The target is a PAS domain-containing protein from Loktanella.

Target sequence: MHPVPPPTGPLPDPLAHLSPQAARLLSVLEADWRTISRTSPVPRHADIDPLALHAALPHAFVAQRTGLDALRIRVAGQALHDGLGFDPWGMSVGCFFTDDAGARVVALVQDCLADPAILGVPLIGTRRFGWHPVRGHLLALPLADATGQVTKVMGAIVSHDTRTRSGLRWDMAAAPAIRRQVLGRQFADSRASDPVQPGLRLVVDNTRT

Starting binder sequence: PSKEFLNILARYYDFLIEIGIEKLLEYIKKFAGGDEEFVKEIEKALSEPDPEKRKEKFMEVLKKFA

Backbone model:
């Protein structure tokens, strides 16, 4: 029996549906998030470097868990404000999405705060006149407060070409797969845990229901 | 303080203030602490308890040093 050959091609790009510019905005945000603060696997909000992130900030938001099923926006960048047509301060993170997608995204983000994880969600949106759908992406990065509790999220929503489309509300796209990358547990204290794998982990087999 | 730094502070104040006033001041001192007059004016602006007035005073300091 011949052994199965190892994979020789590049891994699927979870951001392949984005322009290079849109993918770079998300990648810079995640890279800065990964390199800030090493006191725990989740960076504290206060340690985020705005100079490193300023190009991404128009597409970014910060939200805070205010209850078991409530994620409220504390600040949102100008591109997100322009897309909604109003200031989303104090509204649910779901406000960027259709009602059904918003409920699912809020639940996914709350799961990623509770068992801290990076969340990536492919998006699709149809304008009011729309026969031509727009692709996009949500990146959600957990943040700790000063006590180390993971109560906040720094997110970014970009369209595939970084352009703002007024009145667009996002739905979850069927592909690529949702990314849920659980942040590391201290290996020395681990007794029995899920395997730690570098790279992308799938969360949901089917994002359409 | 550099013009680019002042522009970032002005454009992204709302994001920056969410990290907390003390942390924002520490951040500004890290990049502009050698300008003692600027830092003193920023401390004064950030001491304003009303958030809308605080933002206005902060922006006035940025314009003064632009």
């Amino acid at each position: 029996m011949h052994p199965v050959p190892p994979p020789t091609g590049p891994l699927p790009d979870p951001l392949a549906h984005l322009s290079p510019q849109a993918a770079r905005l998300l990648s810079v945000l995640e890279a800065d998030w990964r390199t800030i603060s090493r006191t725990s696997p989740v960076p504290r909000h206060a340690d985020i470097d705005p100079l490193a992130l300023h190009a991404a900030l128009p597409h970014a938001f910060v939200a805070q868990r205010t209850g078991l099923d409530a994620l409220r926006i504390r600040v949102a960048g100008q591109a997100l404000h322009d897309g909604l047509g109003f200031d989303p301060w104090g509204m649910s993170v779901g406000c960027f999405f259709t009602d059904d997608a918003g409920a699912r995204v809020v639940a996914l983000v709350q799961d990623c705060l509770a068992d801290p994880a990076i969340l990536g969600v492919p998006l699709i949106g149809t304008r009011r006149f729309g026969w031509h759908p727009v692709r996009g992406h949500l990146l959600a990065l957990p943040l700790a407060d000063a006590t180390g509790q993971v109560t906040k999220v720094m997110g970014a929503i970009v369209s595939h070409d970084t352009r703002t489309r007024s009145g667009l509300r996002w739905d979850m796209a069927a592909a690529p797969a949702i990314r849920r990358q659980v942040l590391g547990r201290q290996f020395a204290d681990s007794r029995a845990s899920d395997p730690v794998q570098p790279g992308l982990r799938l969360v949901v087999d089917n994002t359409r229901t | 303080p550099s013009k680019e730094f002042l522009n970032i502070l002005a454009r992204y104040y709302d994001f920056l203030i969410e990290i907390g006033i003390e942390k924002l001041l520490e951040y500004i001192k890290k990049f502009a602490g050698g300008d003692e007059e600027f830092v003193k004016e920023i401390e004064k602006a950030l001491s304003e308890p009303d958030p809308e007035k605080r933002k206005e005073k902060f922006m006035e300091v940025l314009k003064k040093f632009a």

All structures and binding outcomes described here were computed, not measured.

The first variant changed the binder's tyrosine 12 to histidine, isoleucine 19 to valine, tyrosine 27 to isoleucine and glutamate 56 to glutamine. On the target, Tyr12 had touched His54, Leu57 and Pro58, Ile19 had grazed His45 and Ala46, and Tyr27 had met Asp49, Pro50 and Leu51; Glu56 had no lasting partner. The variant ranked level with the start, which remained the running best. His12 preserved tyrosine's contacts and Val19 settled against the target's Ala46 and Pro50, while Ile27 lost tyrosine's hydrogen bonds, so gains and losses may have cancelled.

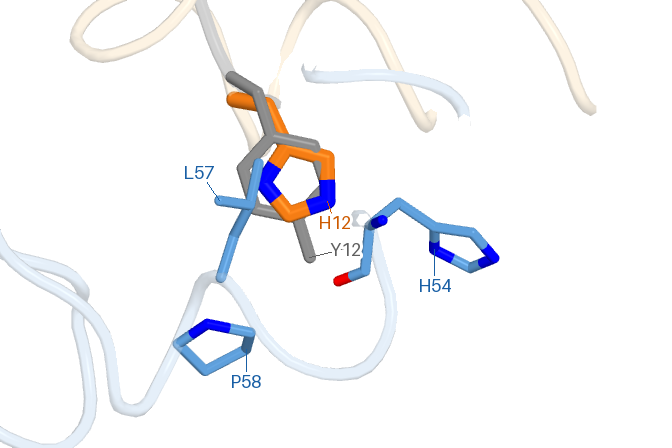
Tyrosine 12 to histidine, with the old side chain gray, the new one orange and the target's His54, Leu57 and Pro58 blue. Only one of the repeated predictions is pictured each time, with dashes for its possible hydrogen bonds; some don't hold up in repeat predictions, and the text doesn't count them.

Isoleucine 28 to valine shortened a side chain in the binder's second helix, off the interface. The prediction hardly moved, and the substitution was dropped. Valine also stayed clear of the target, although the binder's Phe5 lost touch with target Leu51.

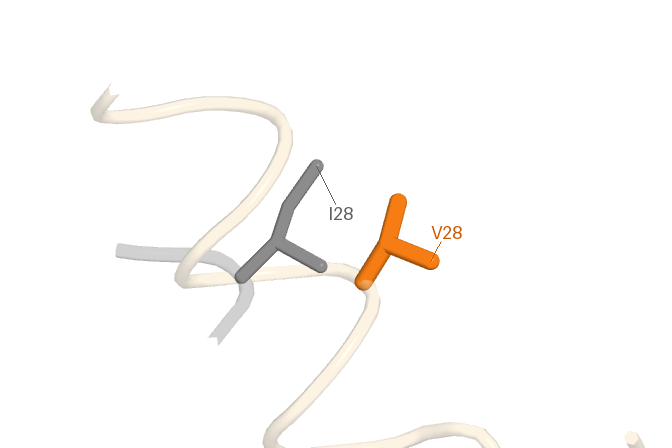
Isoleucine 28 to valine, with no target residue near enough to draw.

Next came isoleucine 8 to leucine and phenylalanine 15 to methionine, in the binder's first helix. Ile8 had rested on the target's Leu51 and His54, and Phe15 on its Leu57, Ala60, Phe61, Val75, Ala76 and Gly77. This pair ranked worse. No reliable binding position emerged, perhaps because flexible methionine filled that nonpolar patch less well than a ring.

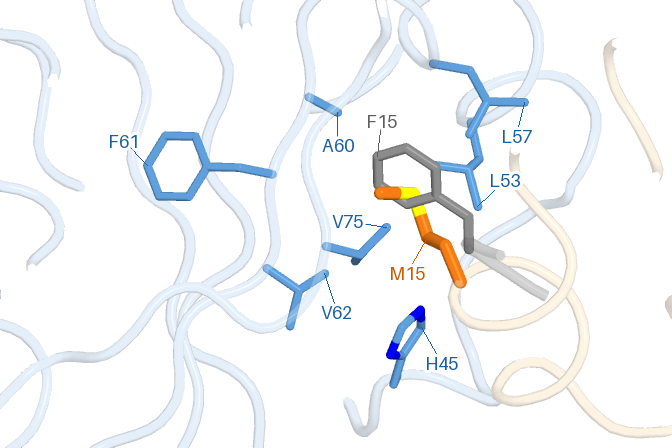
Phenylalanine 15 to methionine, among target residues including Leu57, Phe61 and Val75.

Another variant combined phenylalanine 15 to tryptophan, leucine 16 to valine, glutamate 18 to aspartate and phenylalanine 31 to histidine. Besides Phe15 in its patch, Leu16 had touched target Pro50, Glu18 target Arg74 and Val75, and Phe31 target Leu51. The calculation strongly disfavored it and could not place it with confidence. Tryptophan may have been too bulky, though any of the substitutions could have contributed.

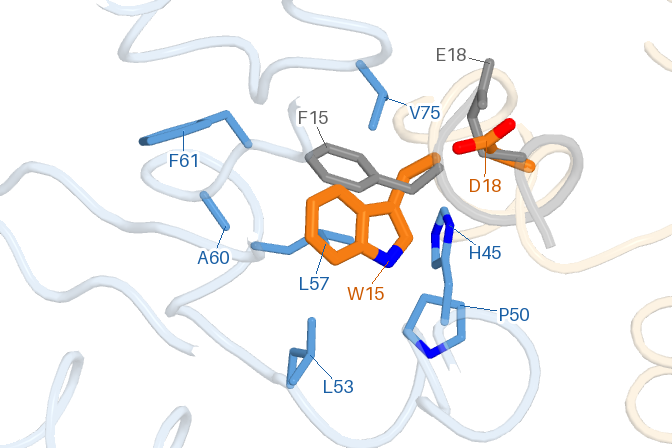
Phenylalanine 15 to tryptophan and glutamate 18 to aspartate, near the target's His45, Leu57 and Val75.

Glutamate 4 to glutamine, at a residue that had brushed target His54, was paired with phenylalanine 15 to threonine in the nonpolar patch. The result was a far poorer predicted binder, with no dependable pose. Small, polar threonine probably left much of the patch uncovered.

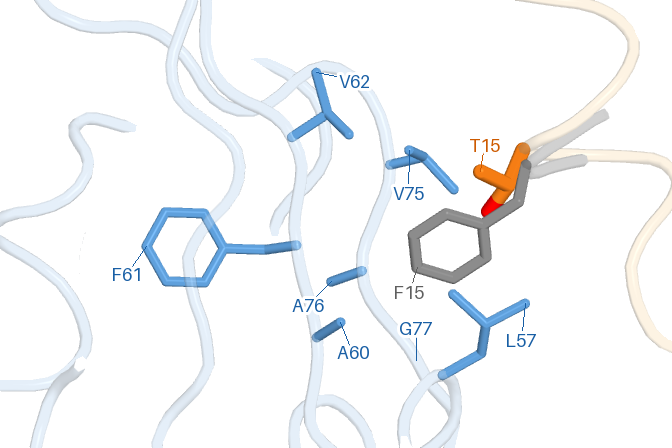
Phenylalanine 15 to threonine, overlaid on the earlier pose beside the target's Leu57, Phe61 and Val75.

Isoleucine 8 to asparagine, made alone, replaced the side chain lying against the target's Leu51 and His54. It came out behind in the prediction. Asn8 made no lasting contact and the binder's Phe5 left target Leu51, a loss of nonpolar packing that new contacts with the target's His45 and Pro50 apparently could not offset.

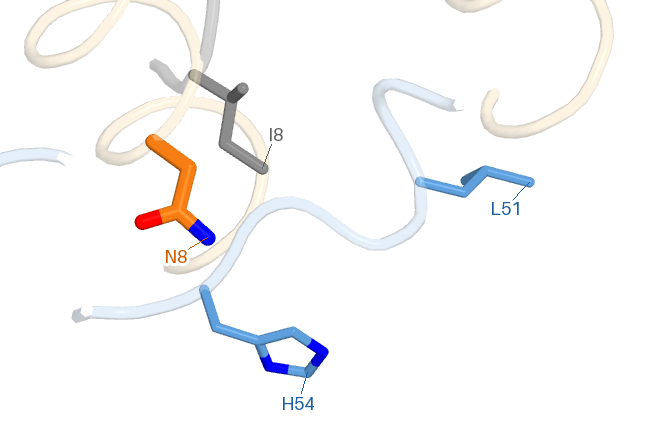
Isoleucine 8 to asparagine, with the target's Leu51 and His54.

Leucine 16 to glutamate and glutamate 18 to alanine altered the residues facing, respectively, the target's Pro50 and its Arg74 and Val75. The variant ranked far worse, and its placement was uncertain. Putting a charge against proline and removing one beside arginine could both have been costly.

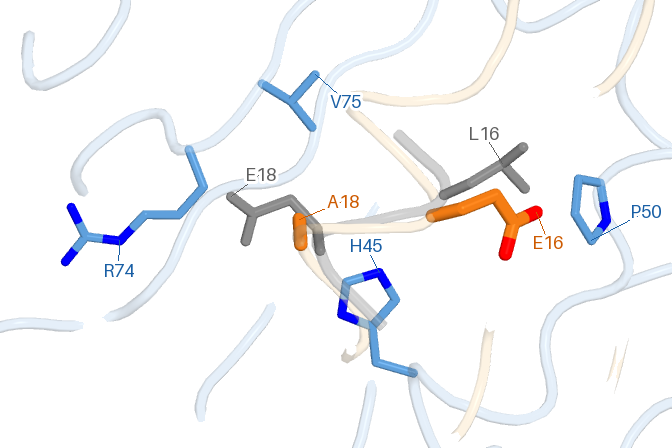
Glutamate 18 to alanine and leucine 16 to glutamate, overlaid on the earlier pose with the target's His45, Pro50, Arg74 and Val75.

The same two residues changed again, leucine 16 to phenylalanine and glutamate 18 to aspartate, along with tyrosine 12 to histidine beside target His54 and isoleucine 19 to valine beside target Ala46. This combination came out ahead in the prediction and became the running best. Phe16 reached the target's Leu51 as well as Pro50, while Asp18 formed a salt bridge with target Arg74 and a hydrogen bond with target His45. His12 and Val19 behaved as in the first variant, and the binder's Tyr27 slipped off target Pro50. Broader packing and a better-placed carboxylate plausibly helped, but neither was tested alone.

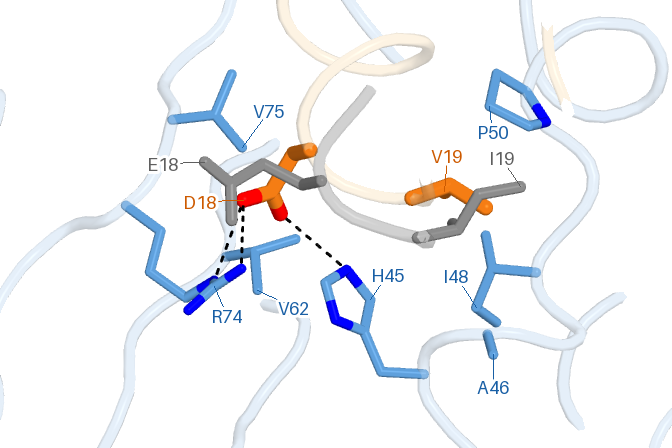
Glutamate 18 to aspartate and isoleucine 19 to valine, near the target's His45, Ala46, Pro50 and Arg74.

On that background, phenylalanine 15 to threonine and aspartate 18 to tyrosine replaced the ring in the nonpolar patch and the partner of target Arg74. The variant fell far behind in the prediction. It had no convincing pose, as might follow from losing both the packing and the salt bridge.

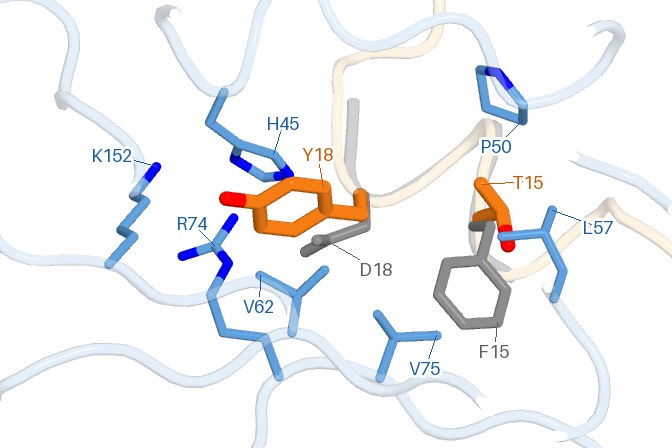
Phenylalanine 15 to threonine and aspartate 18 to tyrosine, overlaid on the earlier pose near the target's His45, Leu57 and Arg74.

Phenylalanine 15 to valine and aspartate 18 to threonine revisited those contacts, joined by lysine 23 to isoleucine and tyrosine 27 to tryptophan. Lys23 had skimmed target Ala46, and Tyr27 had hydrogen-bonded to target Asp49. This set ranked far worse, without a trustworthy pose. The shorter side chain at 15 and the missing charge at 18 were plausible causes.

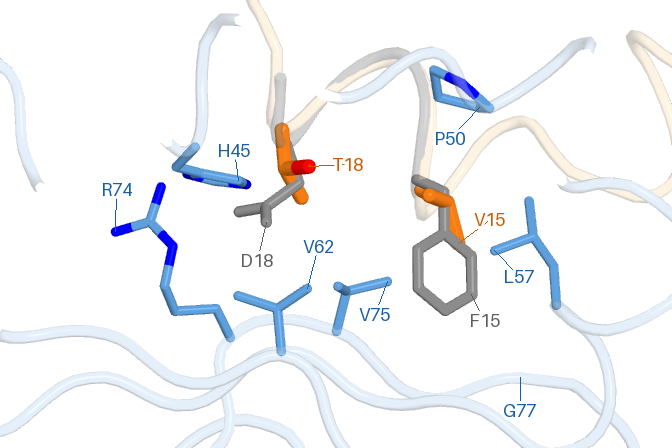
Phenylalanine 15 to valine and aspartate 18 to threonine, overlaid on the earlier pose near the target's Leu57, Arg74 and Val75.

Valine 19 to arginine and tyrosine 27 to arginine put positive charges where valine had touched the target's Ala46 and Pro50, and tyrosine its Asp49. The calculation disfavored the pair. Both arginines formed salt bridges with target Asp49, and Arg19 also hydrogen-bonded to the target's backbone. These contacts did not explain the result, though stripping water from two charged groups may have cost more than they returned.

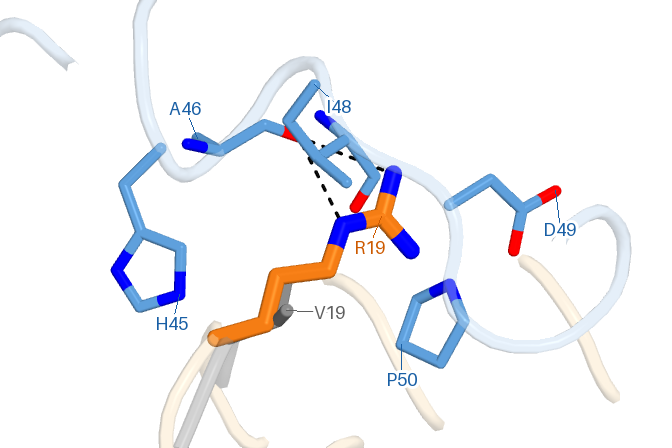
Valine 19 to arginine, near the target's Ala46, Ile48, Asp49 and Pro50.

Glutamate 4 to arginine reversed a charge near the binder's N-terminus that had no regular target partner. The ranking was essentially unchanged, and the running best stood. Arg4 gained a hydrogen bond to target His54, probably worth little at the edge of the interface, where water competes.

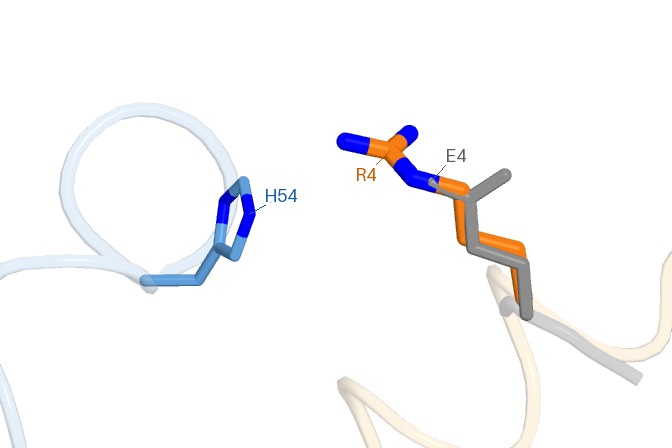
Glutamate 4 to arginine, with the target's His54.

The following variant carried aspartate 14 to leucine, phenylalanine 16 to glycine, aspartate 18 to phenylalanine and tyrosine 27 to phenylalanine. On the target, Asp14 had grazed Val75, Phe16 had covered Pro50 and Leu51, Asp18 had engaged His45 and Arg74, and Tyr27 had bonded to Asp49. It was a much poorer predicted binder and could not be placed reliably. Glycine removes packing and tends to weaken helices, which may have compounded the loss of polar groups at 18 and 27.

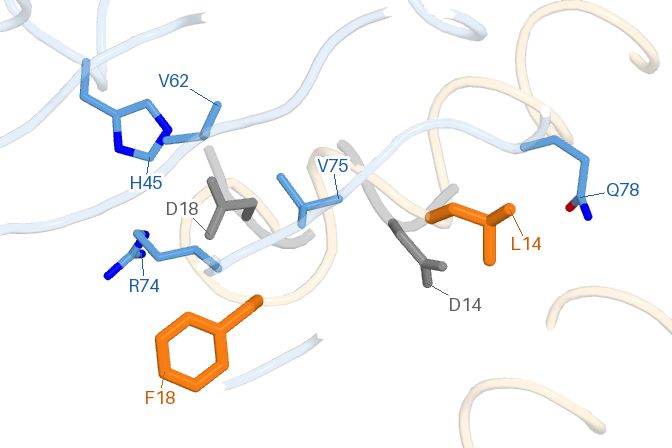
Aspartate 18 to phenylalanine and aspartate 14 to leucine, overlaid on the earlier pose near the target's His45, Arg74 and Val75.

Phenylalanine 15 to isoleucine, in the nonpolar patch, came with lysine 23 to leucine, at a glancing contact with target Ala46. These were heavily disfavored by the calculation, leaving no credible pose. If position 15 was responsible, nonpolar character alone could not replace the ring's size and shape.

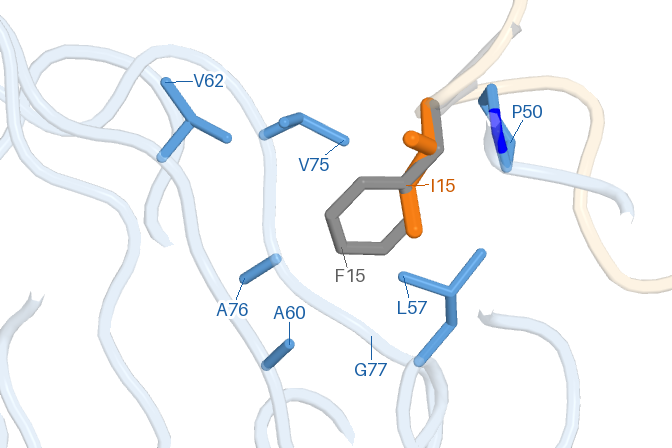
Phenylalanine 15 to isoleucine, overlaid on the earlier pose near the target's Leu57, Ala60 and Val75.

Lysine 40 to arginine and serine 47 to alanine changed two residues of the binder's third helix, neither in regular contact with the target. The variant ranked better, and both substitutions were carried forward. The new residues stayed off the interface, while the binder's Tyr27 regained target Pro50. The contacts explained little, though alanine may have steadied the helix.

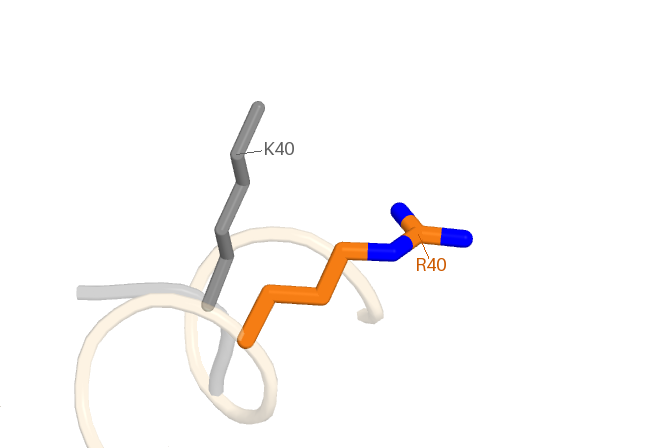
Lysine 40 to arginine, with no target residue near enough to draw.

Histidine 12 to methionine replaced a ring that had hydrogen-bonded to the backbone of target His54 and leaned on the target's Leu57 and Pro58. The calculation favored it, making it the running best. Met12 lay against the target's Val75 and Ala76, and the binder shifted: Phe5 moved to target His54, Ile8 moved to target Leu57, and Asn7 reached target Gln78. A flexible, nonpolar side chain apparently allowed a fit worth more than the lost hydrogen bond.

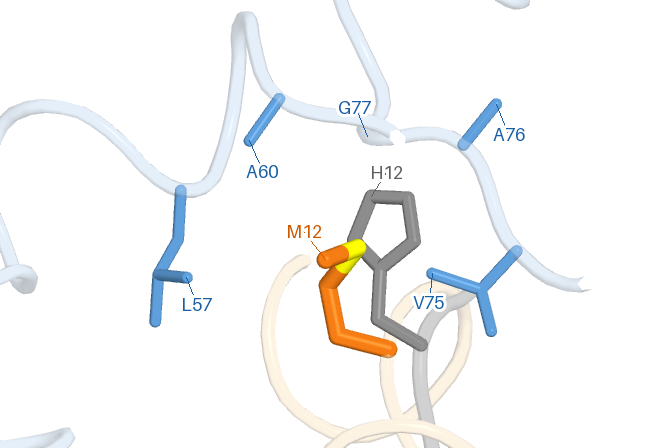
Histidine 12 to methionine, with the old binder overlaid on the new pose near the target's Leu57, Val75 and Ala76.

Methionine 12 to histidine, at the contact with the target's Val75 and Ala76, was then combined with lysine 44 to glutamate, off the interface in the third helix. The variant ranked worse and was set aside. The pose shifted again, with His12 and Ile8 resuming their earlier contacts. This was consistent with a preference for methionine at 12, although Glu44 may also have mattered.

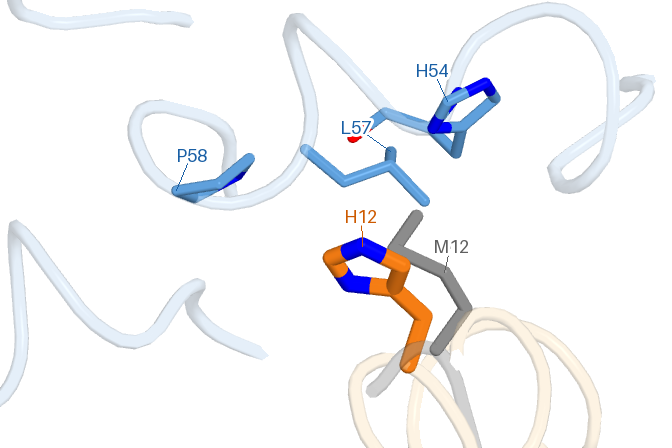
Methionine 12 to histidine, with the old binder overlaid on the new pose near the target's His54, Leu57 and Pro58.

The best design overall differed from the start by Met12, Phe16, Asp18, Val19, Arg40 and Ala47. It ranked far better than the starting binder, and its interface was predicted with confidence.

Final binder sequence: PSKEFLNILARMYDFFIDVGIEKLLEYIKKFAGGDEEFVREIEKALAEPDPEKRKEKFMEVLKKFA

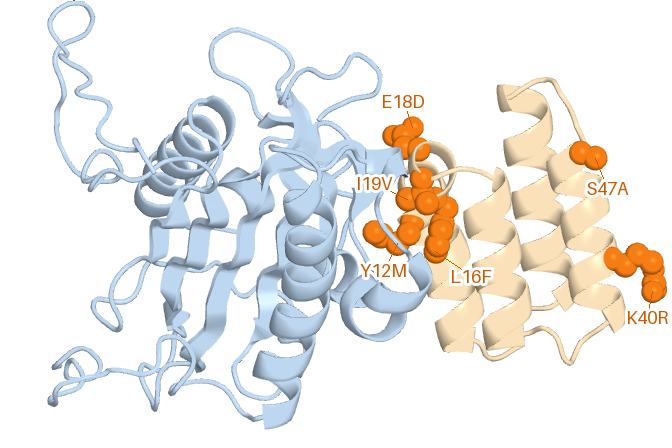
The whole final complex, with the target pale blue, the binder pale orange and side chains that differ from the start as orange spheres.

Against this target, the predictions favored a first helix with a largely nonpolar face. Its centre was Phe15, against the target's His45, Ile48, Leu57 and Val75; every variant replacing it ranked worse, though none changed it alone. Single substitutions supported methionine over histidine at 12 and isoleucine over polar asparagine at 8. Aromatic Phe16 and compact Val19, both on target Pro50, were favored as part of a group with the short, acidic Asp18, whose salt bridge in the final pose was to target Lys152. The binder's Arg11 hydrogen-bonded to the target's Gln78 and His81 but was never varied, while Tyr27 and Phe31 of the second helix covered the target's Leu51 and His54.

The predictions disfavored combinations that put glutamate or glycine at binder position 16, removed the acid at 18, or placed arginines at 19 and 27. They tended to reward well-fitted nonpolar packing, whereas extra hydrogen bonds or salt bridges did not by themselves improve predicted binding.